The target is an anti-sigma factor antagonist from Chloroflexota.

Target sequence: MEMKTRLVDKVNIIDISGRLDANTVAPVAAWLEQMTTKPGCRVLVNLSETIFVDSTGLATLVQGMKRSQQHQGEIYLCGMRRSVYMTFELTRLDKAFTIFADEEHALKAFAK

Starting nanobody, numbered sequentially along the chain: QVQLVESGGGLVQAGGSLRLSCAASESLSNFNTIGWFRQAPGPEREFVATITSIDGSTYYRNSVKGRFTISRDNAKNTVYLQMNNMKPEDTAVYYCAALNGHVVGDPEFYRYWGQGTQVTVSS

Backbone model:
Amino acid sequence: MEMKTRLVDKVNIIDISGRLDANTVAPVAAWLEQMTTKPGCRVLVNLSETIFVDSTGLATLVQGMKRSQQHQGEIYLCGMRRSVYMTFELTRLDKAFTIFADEEHALKAFAK
Amino acid sequence: QVQLVESGGGLVQAGGSLRLSCAASESLSNFNTIGWFRQAPGPEREFVATITSIDGSTYYRNSVKGRFTISRDNAKNTVYLQMNNMKPEDTAVYYCAALNGHVVGDPEFYRYWGQGTQVTVSS
């Protein structure tokens, strides 16, 4: 798993490459905690290079979303492959997150 | 089971307007996301606009933002796409689509599709 972090137009972006699972989640969880405790946070998780997410990865994303909401912020997801989306669908998390086709769509949604 | 029926397509001059309608066979509140996609000759269906049921949030393809407006009429179970200042590049078959999930811009994830309505914009 590789992660890159960026700031674009006041949106904190994390790009996750490879697997987001119990063995790889720790640095992502730490970054999300740091970003989602900021008041009015705007966080984008770019999953375009993510090939797999397990239950620990899902739980980490859910915790980030809940924390962002507690601080009047927002977390969006983008670029999800069909195989990864199926994991969200089976757990009904596709109804909980707002998922965009790509980063461009997500950034425009934050600019509203 | 779920049926979506588009109407309102046709021929329009560049700079003109059209309004598309999408009638759903059940309450619009039964879907998390409803939207419009289009397919021009050649590549895949592309995102045009969506509206979410939870808060009524709208999302637009960049090239149509400011020209197109998506709206809904819950009493009629109908979603509309008002298309103003139309351009030849807007020529396509327009599809209404719906999903019990919150995905914006990716047609691959939409479950329910209408049959499409042709929109042609002449120079």
């Amino acid at each position: 798993m590789e992660m890159k972090t960026r700031l674009v137009d006041k949106v904190n972006i994390i790009d996750i490459s490879g697997r987001l699972d119990a063995n790889t989640v720790a640095p992502v969880a730490a970054w999300l905690e740091q970003m989602t405790t900021k008041p009015g946070c705007r966080v984008l998780v770019n999953l375009s290079e993510t090939i797999f997410v397990d239950s620990t990865g899902l739980a980490t994303l859910v915790q980030g979303m809940k924390r962002s909401q507690q601080h009047q912020g927002e977390i969006y997801l983008c670029g999800m492959r069909r195989s990864v989306y199926m994991t969200f669908e089976l757990t009904r998390l596709d109804k909980a997150f707002t998922i965009f086709a790509d980063e461009e769509h997500a950034l425009k949604a934050f600019a509203k | 089971q779920v049926q979506l029926v588009e109407s309102g397509g046709g021929l329009v001059q560049a700079g003109g307007s059209l309004r598309l309608s999408c009638a759903a066979s059940e309450s619009l509140s039964n879907f998390n996301t409803i939207g419009w996609f289009r397919q021009a000759p050649g590549p895949e269906r592309e995102f045009v606009a969506t509206i979410t049921s939870i808060d009524g949030s709208t999302y637009y393809r960049n090239s149509v933002k400011g020209r197109f407006t998506i709206s809904r009429d819950n009493a009629k179970n109908t979603v509309y796409l008002q298309m103003n200042n139309m351009k030849p590049e807007d020529t396509a078959v327009y599809y209404c689509a719906a999903l019990n999930g919150h995905v914006v811009g990716d047609p691959e994830f939409y479950r329910y599709w209408g049959q499409g309505t042709q929109v042609t914009v002449s120079s």

Every structure and outcome here is a computed prediction, and none has been measured in the lab.

The starting nanobody has no reliable modelled position on the target, so its contacts are unknown. Is this binder improved by Asn32Arg in CDR1?

Result: It appears not; predicted binding worsens. The longer, positively charged side chain leaves the placement just as uncertain, so no contact explains the decline.

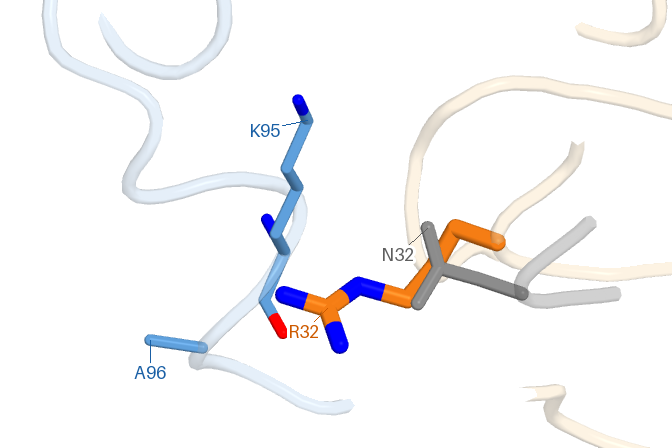
Asn32Arg near target Lys95 and Ala96, with the old side chain gray, the new one orange and target residues blue. Each close-up shows one of several predicted models, with close polar atoms joined by dashes; the text follows the consensus of the predictions, so the two can differ.

What happens to binding if we go with Gly105Leu, at a CDR3 position with no known partner?

Result: Predicted binding gets weaker. Leucine adds bulk and limits backbone flexibility, but without a dependable structure the cause stays open.

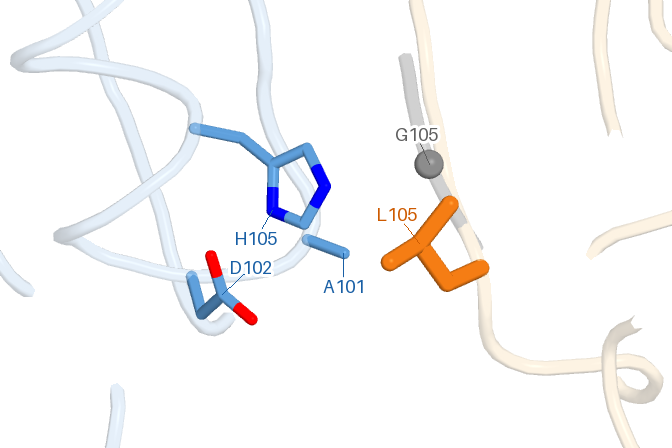
Gly105Leu with target Ala101, Asp102 and His105.

The partners of binder Asn100, also in CDR3, are equally unclear. Would Asn100Leu be a gain or a loss for binding?

Result: A predicted loss. Trading the polar amide for a hydrocarbon still yields no convincing complex, and the starting design remains the current lead.

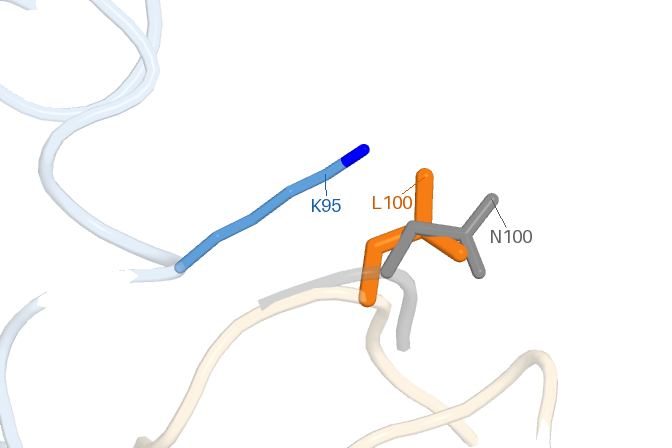
Asn100Leu with target Lys95.

How would binding shift if the binder took on His102Asn, replacing a CDR3 histidine with no established contacts?

Result: It would probably strengthen, and this variant becomes the current lead. The nanobody now settles into a credible position. Its Asn102 makes backbone-to-backbone hydrogen bonds with target Asp94 and Ile99, and also bonds to the backbone of target Lys95 and Phe97. A compact amide can both donate and accept hydrogen bonds, and may fit this exposed stretch of backbone better than a histidine ring.

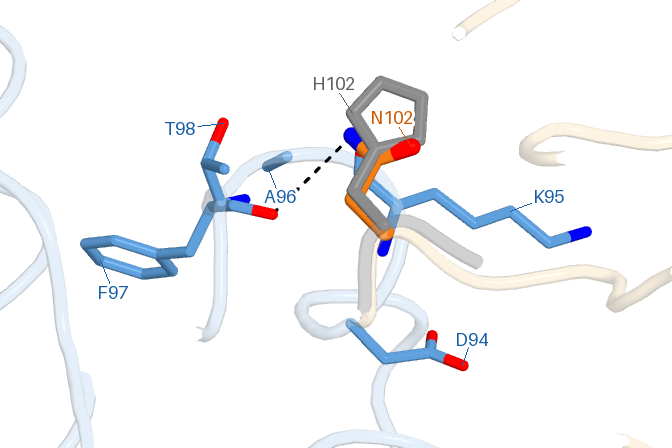
His102Asn with target Asp94, Lys95, Phe97 and Thr98.

In the current lead, Asn32 rests on target Lys95, and Tyr59 in CDR2 lies against target Phe100 and Ala109. Binder Asn100 grazes target Asp94 and Lys95, while binder Asp106 meets target Ala101. Is the design improved by combining Asn32Gln, Tyr59Trp, Asn100Leu and Asp106Met?

Result: It appears not; predicted binding worsens sharply. The binder can no longer be placed reliably. Larger side chains may crowd the interface, though no single change can be blamed.

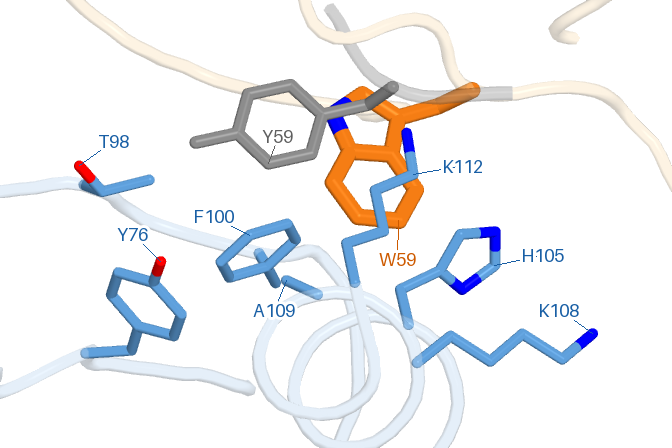
Tyr59Trp with target Tyr76, Phe100, His105 and Ala109.

Binder Val104, in CDR3, pairs its backbone with target Ile99 and Ala101 and leans on target Phe100. What happens if we go with Val104Leu?

Result: Predicted binding gets much weaker, and the complex becomes uncertain. Valine branches at its beta carbon, right beside the backbone, which favors an extended strand. Leucine branches farther out and may support the pairing less well.

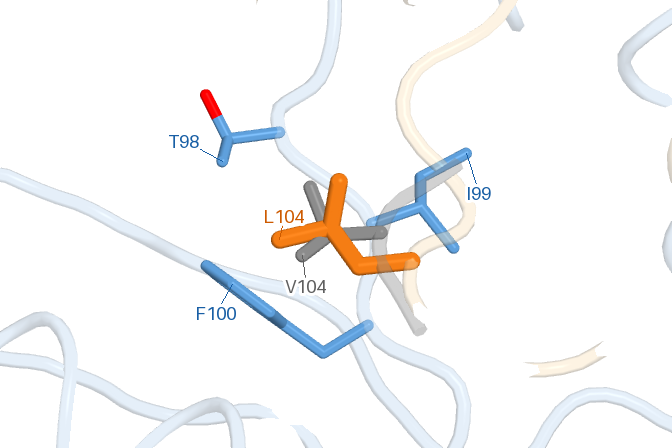
Val104Leu with target Thr98, Ile99 and Phe100.

Gly101 in CDR3 lightly brushes target Tyr85, Asp94 and Lys95. Would Gly101Asn be a gain or a loss?

Result: A large predicted loss, with no trustworthy arrangement left. The loop may need glycine's small size or unusual backbone angles to position its neighbor, Asn102.

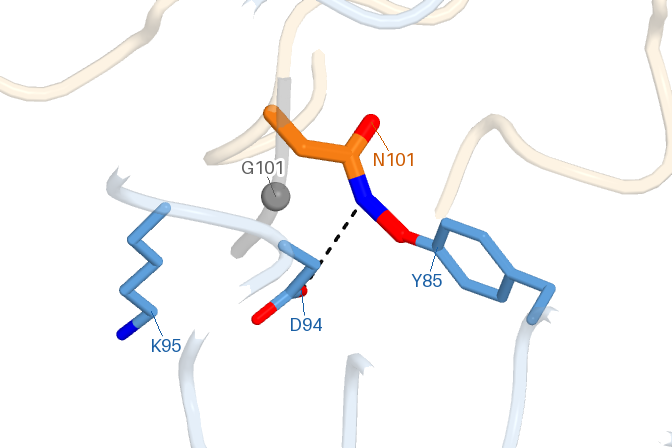
Gly101Asn with target Tyr85, Asp94 and Lys95.

In CDR2, Ile54 skims target Lys95 and Ser57 skims target Lys112. In CDR3, Asp106 sits against target Ala101, and Phe109 against target Arg82 and Tyr85. How would binding shift with Ile54Val, Ser57Gly, Asp106Gln and Phe109Thr together?

Result: It would likely weaken a great deal. The model finds no dependable placement. Threonine may be too small and polar to cover the surface under binder Phe109, but the other changes could matter as much.

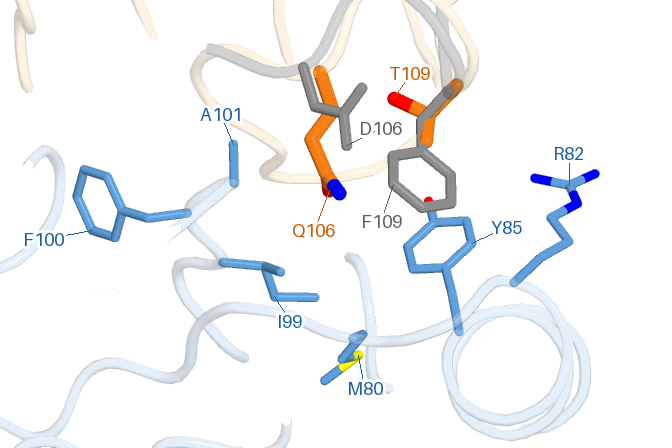
Phe109Thr and Asp106Gln with target Met80, Arg82, Tyr85 and Ala101.

Binder Ser57 only just reaches target Lys112. Is the design improved by Ser57Thr?

Result: It appears not; predicted binding hardly changes, and the current lead stays. Threonine keeps the same glancing contact, so its extra methyl group seems to add little. Elsewhere, binder Asn102 gains a hydrogen bond to target Thr98 and loses one to the backbone of target Lys95.

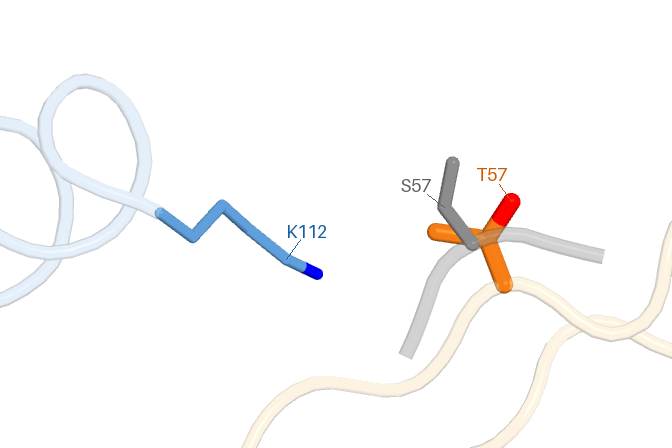
Ser57Thr with target Lys112.

What happens if that same serine beside target Lys112 takes the change Ser57Trp?

Result: Predicted binding gets far weaker, and the binder loses its defined position. A site that accepts serine and threonine may lack room for a double ring, however light its contact with the target.

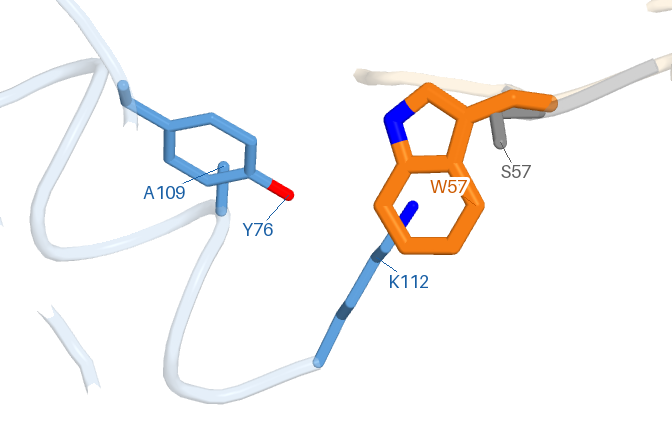
Ser57Trp overlaid on the earlier design's pose, with target Tyr76, Ala109 and Lys112.

Binder Thr58 grazes target Lys112, and binder Leu99 grazes target Tyr85. Binder Asp106 still meets target Ala101, and binder Phe109 covers target Arg82 and Tyr85. Would Thr58Ile, Leu99Gln, Asp106Ser and Phe109Tyr together be a gain or a loss?

Result: Neither one, according to the prediction, so none is kept. Binder Gln99 hydrogen-bonds to target Glu89. Binder Tyr109 bonds to the backbone of target Met80 and lies against target Met80, Tyr85 and Ile99. The binder's Ser106 stays on target Ala101 and its Asn102 settles against target Thr98, while its Ile58 has no consistent partner. The new hydrogen bonds may only repay the cost of pulling polar groups out of water.

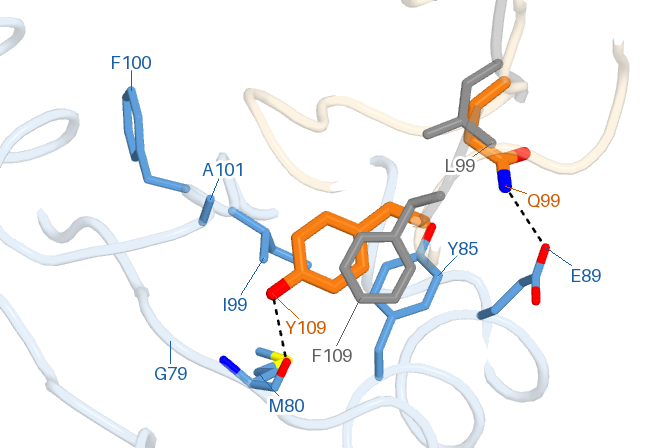
Phe109Tyr and Leu99Gln with target Met80, Tyr85, Glu89 and Ile99.

Binder Val104 runs alongside target Ile99, Phe100 and Ala101. How would binding shift with Val104Ile?

Result: It would probably strengthen, making this the current lead. Isoleucine keeps the same backbone bonds and the contact with target Phe100. It is the same size as leucine but shares valine's beta branching, so it plausibly adds hydrophobic surface while preserving the strand's shape.

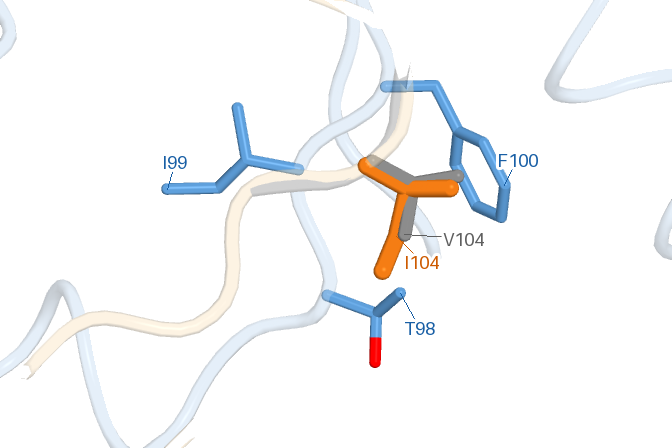
Val104Ile with target Thr98, Ile99 and Phe100.

Binder Tyr59 presses against target Phe100 and Ala109. Is the design improved by Tyr59Leu?

Result: It appears not; predicted binding worsens greatly, and no reliable complex remains. Leucine is hydrophobic, but probably cannot reproduce the fit of a flat aromatic ring against target Phe100.

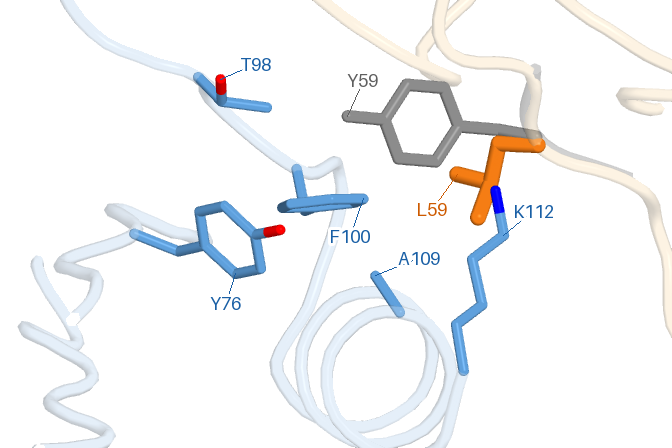
Tyr59Leu overlaid on the earlier design's pose, with target Tyr76, Phe100 and Ala109.

Binder Asp106 holds a charged side chain against the small, nonpolar target Ala101. What happens if we go with Asp106Ala?

Result: Predicted binding improves, and the change joins the current lead. Alanine keeps that contact. Binder Asn62 gains a hydrogen bond to target Lys108, while binder Val103 slips away from target Ile99. A methyl group is probably easier to bury here than a carboxylate. Methionine, glutamine and serine also removed the charge, but accompanying changes obscure their effects.

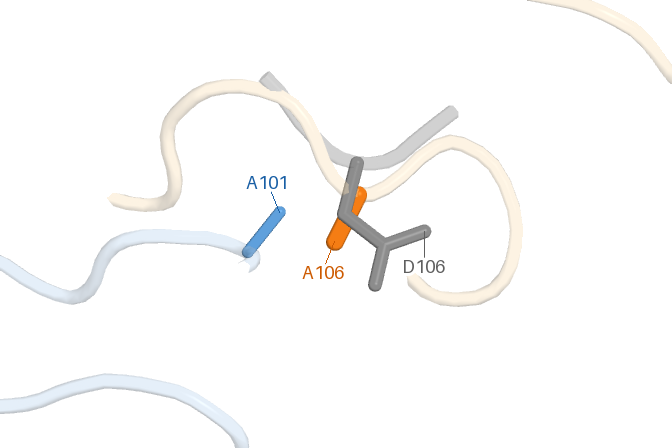
Asp106Ala with target Ala101.

Binder Leu99, in CDR3, makes only faint contact with target Tyr85. Would Leu99Ile be a gain or a loss?

Result: A predicted gain, and it is carried forward. The direct contact stays faint, but binder Arg111 now forms a salt bridge with target Glu89. The benefit may be indirect, arising from a small adjustment of the loop.

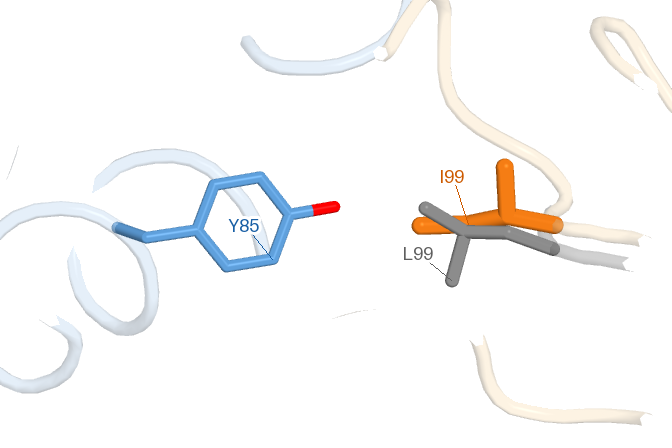
Leu99Ile with target Tyr85.

Binder Thr33 has no consistent partner, while binder Asn100 and Gly105 brush target Lys95 and Ala101, respectively. Binder Phe109 now lies against target Met80, Arg82 and Tyr85. How would binding shift with Thr33Val, Asn100Arg, Gly105Asn and Phe109Leu?

Result: It would probably strengthen greatly, and all four enter the current lead. Binder Asn105 nestles against target Ala101 and His105, hydrogen-bonding to the histidine and to the alanine's backbone. Binder Leu109 retains target Arg82 and Tyr85, while binder Val33 and Arg100 engage as little as their predecessors.

Elsewhere, binder Asn62 bonds to target Glu104, binder Val103 regains target Ile99, and binder Ile104 reaches target Thr98. That isoleucine gives up its backbone bond to target Ala101, and binder Tyr59 loses touch with target Ala109. The bonds from Asn105 could contribute, but the gain can be credited only to the whole set.

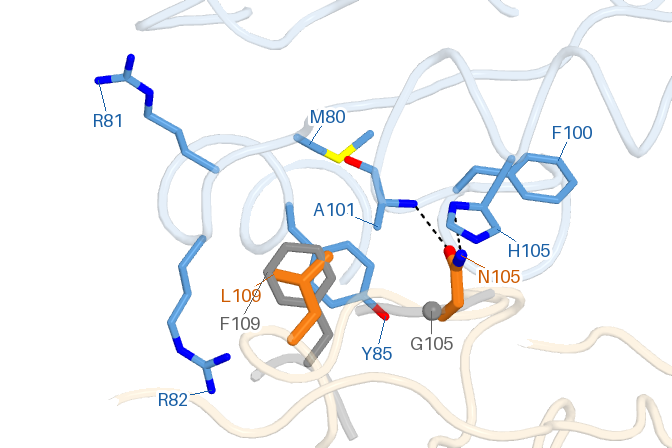
Phe109Leu and Gly105Asn with target Arg82, Tyr85, Ala101 and His105.

Binder Val103, in CDR3, fits against target Tyr85 and Ile99. Is the design improved by Val103Leu?

Result: It appears not; predicted binding worsens, and valine stays. Leucine touches the same residues, so the contacts do not explain the drop. As at binder position 104, beta branching may better suit the extended backbone.

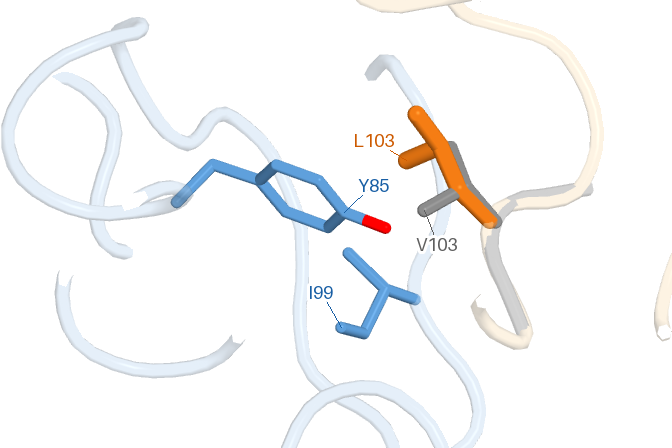
Val103Leu with target Tyr85 and Ile99.

The best design overall carries Thr33Val, Leu99Ile, Asn100Arg, His102Asn, Val104Ile, Gly105Asn, Asp106Ala and Phe109Leu. Its interface is modelled with confidence, and it is predicted to bind far better than the starting nanobody.

Final sequence: QVQLVESGGGLVQAGGSLRLSCAASESLSNFNVIGWFRQAPGPEREFVATITSIDGSTYYRNSVKGRFTISRDNAKNTVYLQMNNMKPEDTAVYYCAAIRGNVINAPELYRYWGQGTQVTVSS

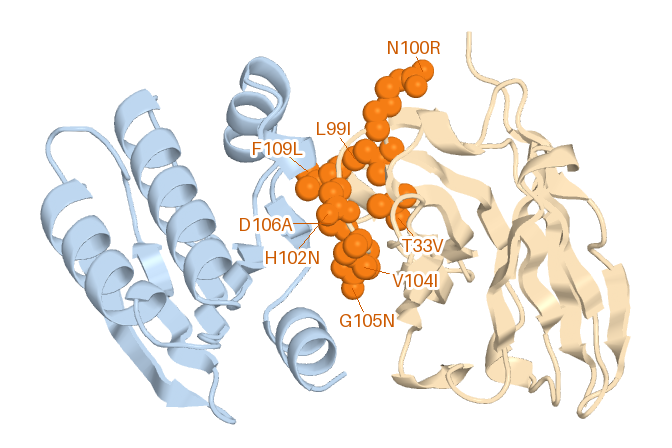
The final complex, with the target pale blue, the binder pale orange and side chains that differ from the start as orange spheres.

Against this target, the predictions favor a CDR3 that pairs with the backbone around the target's Phe97 to Phe100 strand. On the binder, that means a compact amide at 102, glycine just before it, and beta-branched hydrophobic residues just after: valine at 103 and preferably isoleucine at 104.

Around that core, they favor binder Tyr59 against target Phe100, a small uncharged Ala106 against target Ala101, and binder Ile99 beside target Tyr85. Binder Asn105 at target His105 and binder Leu109 at target Arg82 and Tyr85 also fit, though their support comes from a combined change. The nanobody's framework adds Phe47 against target His105 and hydrogen bonds from Asn62 to target Glu104 and Lys108.

The predictions argue against leucine at binder positions 59, 103 and 104, a bulky ring at 57, and asparagine in place of Gly101. Along this target's strand, the shape of a side chain appears to matter as much as how hydrophobic it is.